User: How does this nanobody sit on its target, 6-carboxy-5,6,7,8-tetrahydropterin synthase from Zetaproteobacteria?

Target: MAIFELSIQTHFSAAHSLRDYPGDCARLHGHNWHVRLYVECEELDEIGLGIDYKIMKNELKAALEPWDHYNLNDVPPFDSINPSSENVARELYREMSRRLDDERIRVSRVEISETCTAKVTYRP

Starting design: EVQLVESGGGLVQPGGSLRLSCAASGRIDSNFILGWFRQAPGQEREFVALIFWAGGGTDYSDSAKGRFTISRDNAKNTVYLQMNSLKPEDTGVYFCAAQDLDDEDEMYWGQGTQVTVSS

Model: With each chain numbered sequentially, binder I33, F37, F47 and M107 gather around target L28. In CDR2, F52 lies against target S13, A14, A15, H69 and Y70, while CDR3 covers target G30 to N32. These structures and all binding changes are computational predictions, not observations.

User: What does L101F do?

Model: L101 in CDR3 rests against target S13, G30, H31 and N32. Predicted affinity decreases relative to the start. No reliable pose emerges, but a rigid ring may be too bulky here.

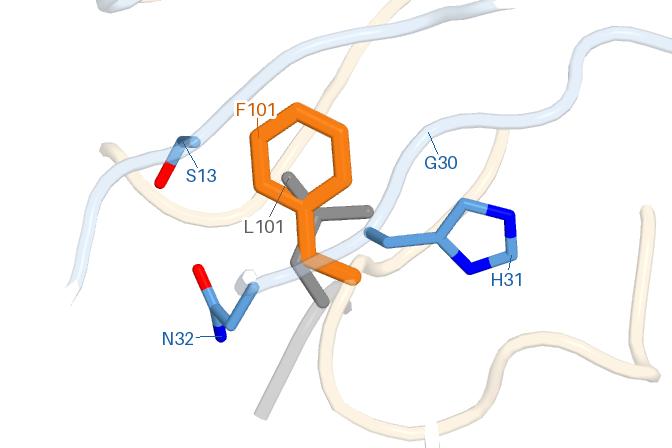
L101F beside target S13 and G30 to N32, with the old side chain gray, the new one orange and target residues blue. Throughout, dashed lines are the polar contacts of just the one model drawn; the text follows the consensus of the predictions, so the two can differ.

User: What about G56Q, G57F and L101Q?

Model: In CDR2, G56 grazes target H69 and Y70, and G57 makes a backbone-to-backbone hydrogen bond with that histidine; L101 covers the target G30 patch. This design is predicted to weaken binding. Its placement is uncertain, though losing two glycines could strain the loop.

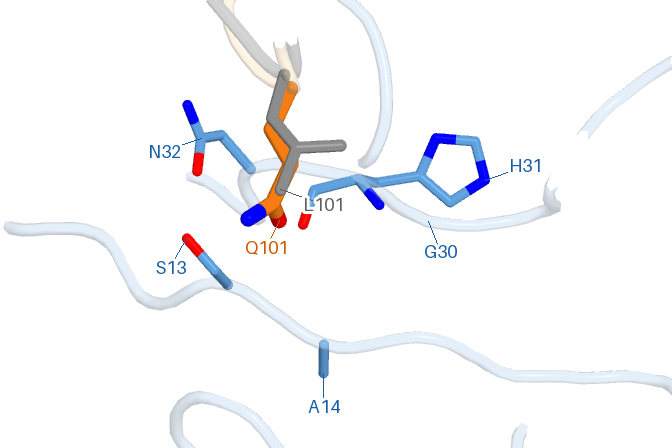
L101Q laid onto the earlier pose, near target S13, A14 and G30 to N32.

User: And N31M, L50I and T58Q?

Model: All three make glancing contacts: N31 in CDR1 with target S13 and N32, and in CDR2, L50 with target A15 and L28 and T58 with target N71 and D74. Predicted affinity decreases. With no dependable pose, the contacts don't explain why.

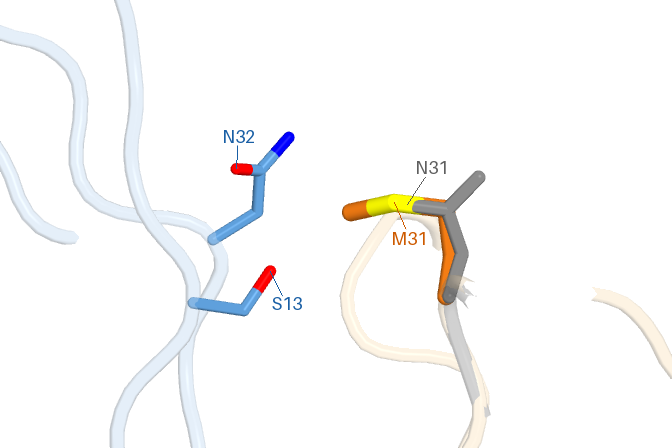
N31M near target S13 and N32.

User: How do I33V and G57N fare?

Model: I33 in CDR1 leans on target L28, and G57 bonds to the target H69 backbone. The pair is predicted to weaken binding. The geometry is unresolved; valine may fall short, or asparagine may distort the loop.

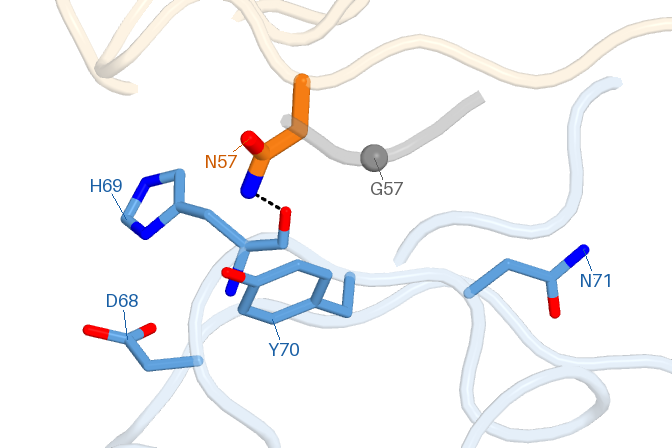
G57N beside target D68 to N71.

User: What happens with F52W, G55Q and D102Y?

Model: F52 spans target S13 to A15, H69 and Y70, nearby G55 brushes target H69, and D102 in CDR3 hydrogen-bonds to target N32. Predicted affinity decreases, with no clear pose. Either larger ring might crowd its site.

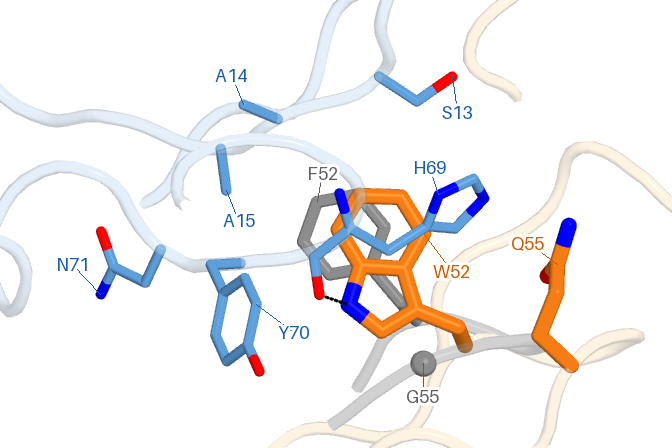
F52W and G55Q near target S13 to A15 and H69 to N71.

User: And S30E, Q99S and L101E?

Model: S30 in CDR1 bonds through its backbone to target H69, Q99 in CDR3 bonds to the target G30 backbone, and L101 covers that glycine. These replacements are predicted to weaken binding. No pose is trustworthy, but burying a charge in place of leucine could be costly.

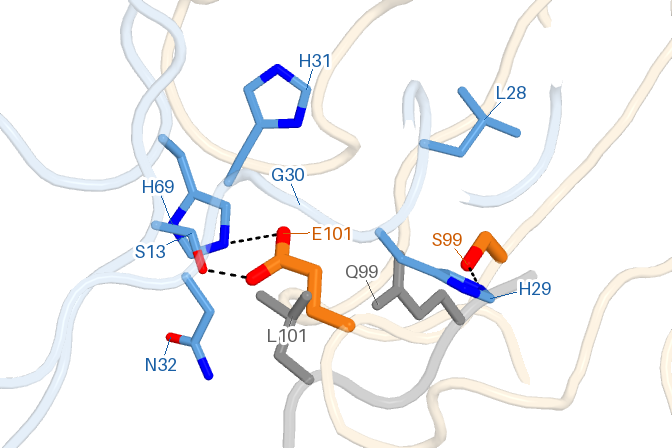
L101E and Q99S near target S13 and L28 to N32.

User: What about L34F, Q99I and M107Q?

Model: L34 in CDR1 skims target L28, Q99 bonds to target G30, and M107 in CDR3 lies against target R27 and L28. Predicted affinity increases, making this the current lead.

F34 still only skims target L28, but I99 packs against it. Q107 keeps methionine's contacts and adds hydrogen bonds to the backbone of target A26 and L28. Binder I33 also reaches target G30, and binder E104 bonds to target H31. Covering the leucine with hydrocarbon while an amide satisfies the neighboring backbone plausibly helps, though no replacement can be credited alone.

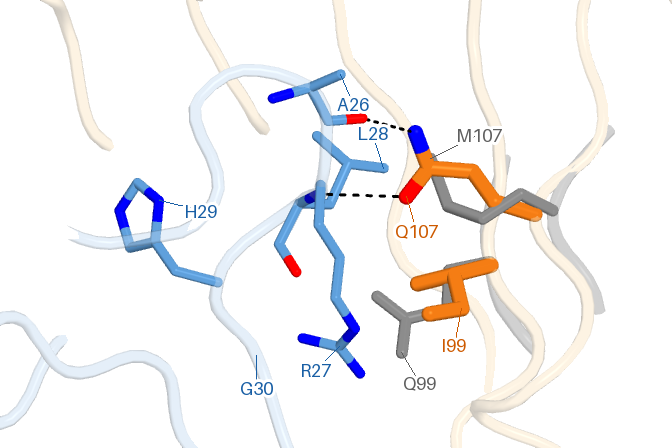
M107Q and Q99I beside target A26 to G30.

User: From there, what do F34T and A98I do?

Model: F34 and CDR3's A98 both lightly touch target L28. Predicted affinity decreases sharply. The pose is unsettled; changing size at two positions that usually face inward might disturb the nanobody's core.

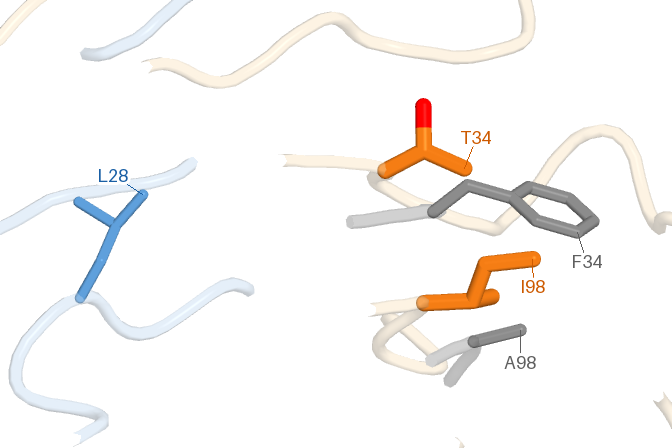
F34T and A98I near target L28.

User: And L50K, G55T and D59T?

Model: In the current lead's CDR2, L50 contacts target H29, G55 grazes target H69, and D59 hydrogen-bonds to target H29 and N71. The design is predicted to weaken binding greatly and has no reliable placement. Lysine's charge may be unwelcome at a packing position.

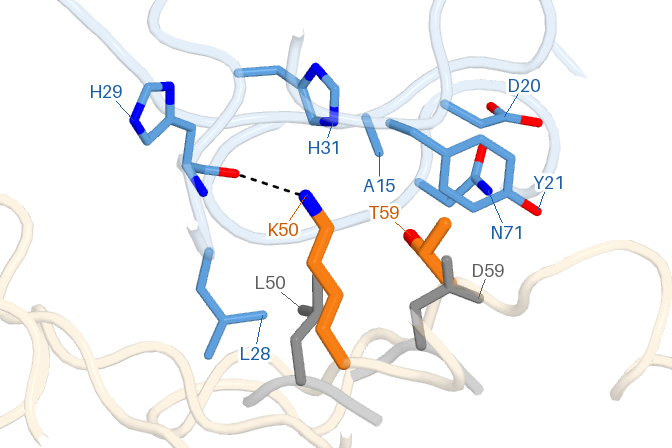
L50K and D59T near target A15, L28, H29 and N71.

User: How about S30N with G55A?

Model: Both sit by target H69, S30 bonding through its backbone and G55 just touching. There is a large decrease in predicted affinity. No convincing pose explains it, although the loop may need glycine's flexibility.

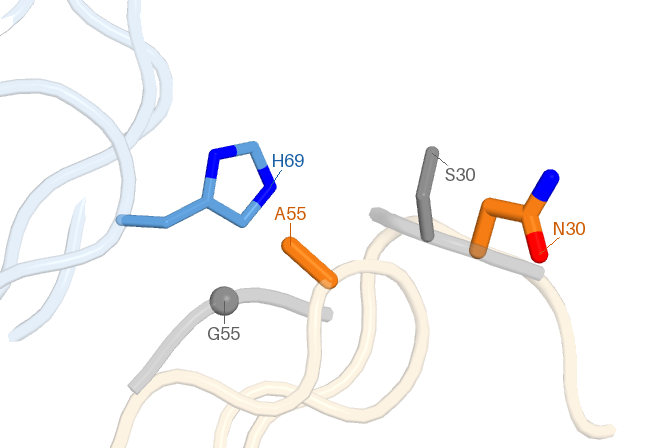
G55A and S30N around target H69.

User: What of G55N, G57S and L101T?

Model: The glycines adjoin target H69, and L101 rests on target G30 and H31. Predicted affinity decreases steeply. The new contacts are unknown; a less flexible loop or threonine's smaller nonpolar surface could be responsible.

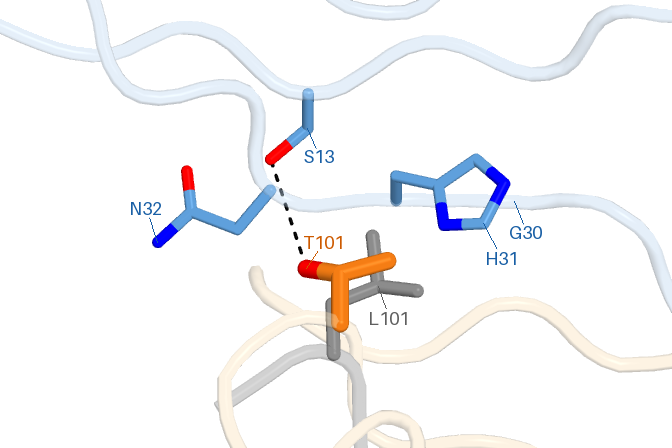
L101T beside target S13 and G30 to N32.

User: What does A54Q do?

Model: A54 in CDR2 has only faint contact with target H69. The replacement is predicted to strengthen binding and joins the current lead.

Q54's contact is similarly faint. Binder L50 gains packing with target L28, while binder S30 loses its bond to target H69 and binder I33 leaves target G30. A small repositioning is possible, but these contacts don't clearly explain the gain.

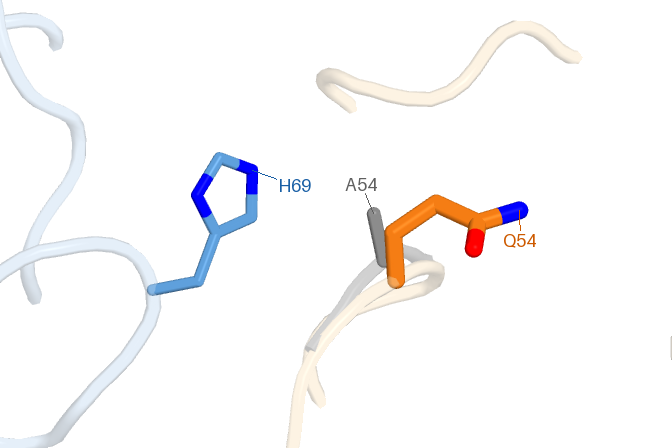
A54Q beside target H69.

User: And D59V with I99L?

Model: D59 hydrogen-bonds to target H29 and N71, and I99 presses on target L28. Predicted affinity decreases markedly.

V59 still touches target N71 but forms neither bond, and L99 contacts target R27 and L28. Binder F47 and L50 lose their packing with target H29. The missing polar group at 59 is a likely cause, though I99L may contribute.

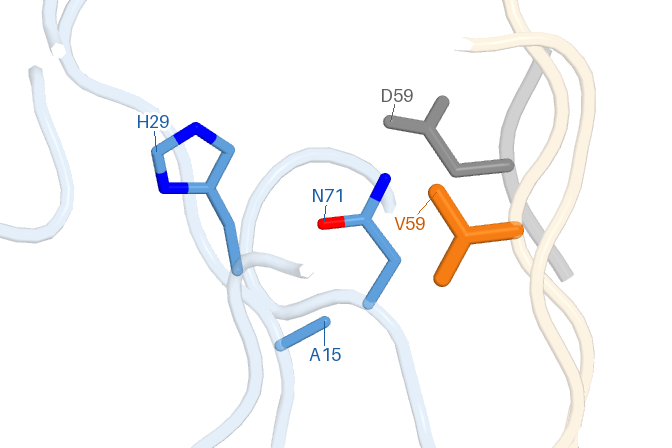
D59V near target A15, H29 and N71.

User: How does D102Q fare?

Model: D102 hydrogen-bonds to target N32. Glutamine is predicted to weaken binding. It merely brushes that asparagine, and binder N31 loses a bond to target S13, although binder S30 regains its bond to target H69. The shorter, charged aspartate probably meets the target amide better.

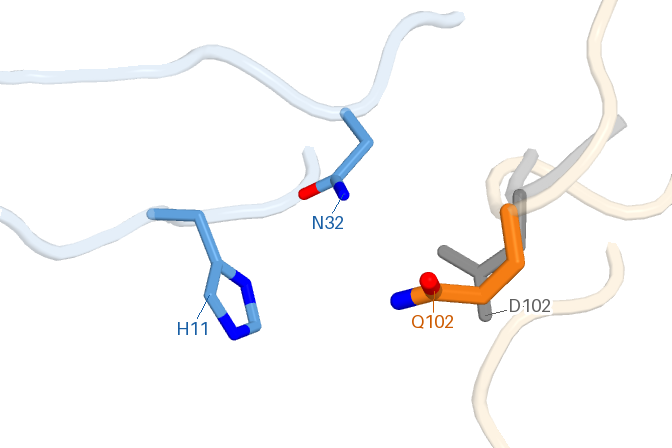
D102Q near target H11 and N32.

User: What about N31R and L50I?

Model: In the current lead, N31 bonds to target S13, and L50 lies against target L28 and H29. The pair is predicted to weaken binding substantially, leaving no credible pose. Arginine may be too long, or isoleucine's branching may fit poorly.

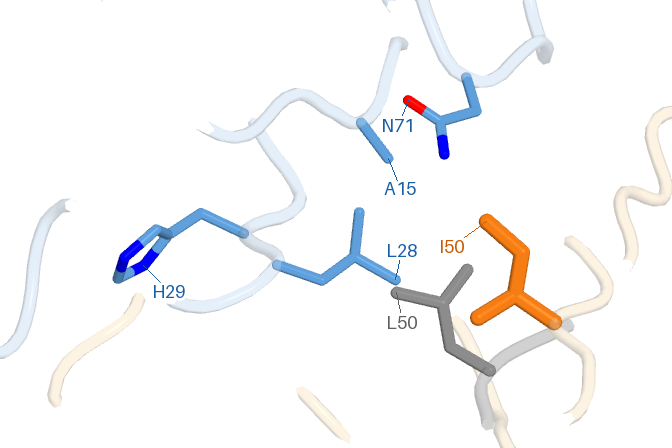
L50I near target A15, L28, H29 and N71.

User: And D59S with D105E?

Model: D59 bonds to target H29 and N71, while D105 in CDR3 has no lasting target contact. Predicted affinity increases, and both replacements enter the current lead.

S59 hydrogen-bonds to target N71 and D74, and E105 still has no stable partner. In the binder framework, R45 now bonds to the backbone of target A26, and F47 pairs backbones with target C25, although packing with target H29 is lost. A neutral hydroxyl probably suits the acidic target D74 better than another carboxylate does, but the two replacements aren't separated.

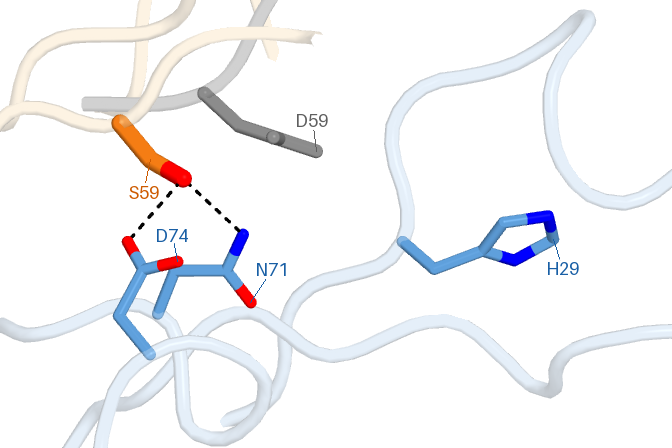
D59S near target H29, N71 and D74.

User: What does L101Q do alone?

Model: L101 covers target G30 and H31 and bonds through its backbone to target N32. Predicted affinity decreases. Q101 keeps the packing and gains a hydrogen bond to target S13, but the backbone bond disappears and binder A97 leaves target L28. The new bond may not repay those losses and the cost of burying an amide.

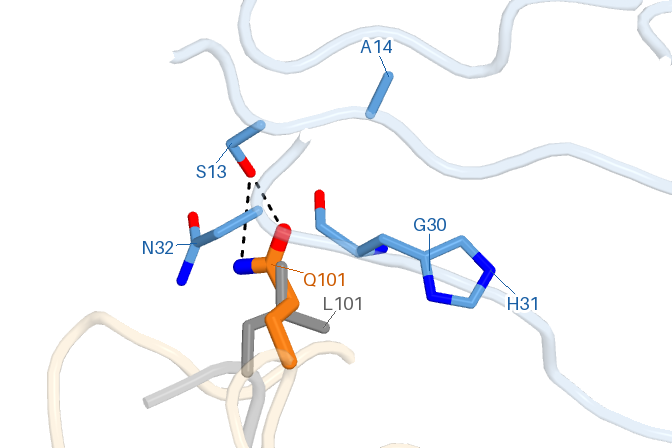
L101Q beside target S13, A14 and G30 to N32.

User: Which design is best overall?

Model: It carries L34F, A54Q, D59S, Q99I, D105E and M107Q, which together are predicted to strengthen binding greatly over the start, with a confidently modelled interface.

Final design: EVQLVESGGGLVQPGGSLRLSCAASGRIDSNFIFGWFRQAPGQEREFVALIFWQGGGTSYSDSAKGRFTISRDNAKNTVYLQMNSLKPEDTGVYFCAAIDLDDEEEQYWGQGTQVTVSS

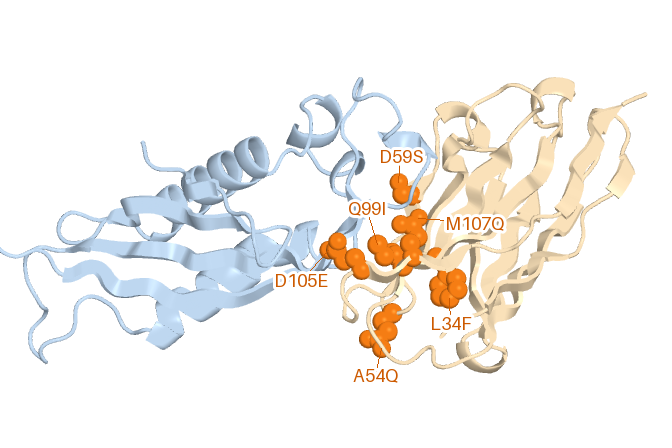
The whole final complex, with the target pale blue, the binder pale orange and side chains that differ from the start as orange spheres.

User: What does this target want from a binder?

Model: The predictions favor nonpolar packing around target L28, supplied by binder F37, L50, A97 and I99, with Q107's amide bonding to that leucine's backbone. Binder F52 provides an aromatic face for target A14, A15, H69 and Y70, and leucine at binder 101 suits target G30 and H31 better than phenylalanine or glutamine. Short polar binder side chains complete the interface: S59 for target N71 and D74, D102 for target N32, and N31 for target S13 and N32. Glutamine is favored over alanine at binder 54, for unclear reasons.

The predictions argue against enlarging binder L101, making it polar, or exchanging D102 for glutamine. They also lean against L50I, a nonpolar residue at binder 59 and replacing the CDR2 glycines at 55 to 57, though that evidence comes only from combined replacements.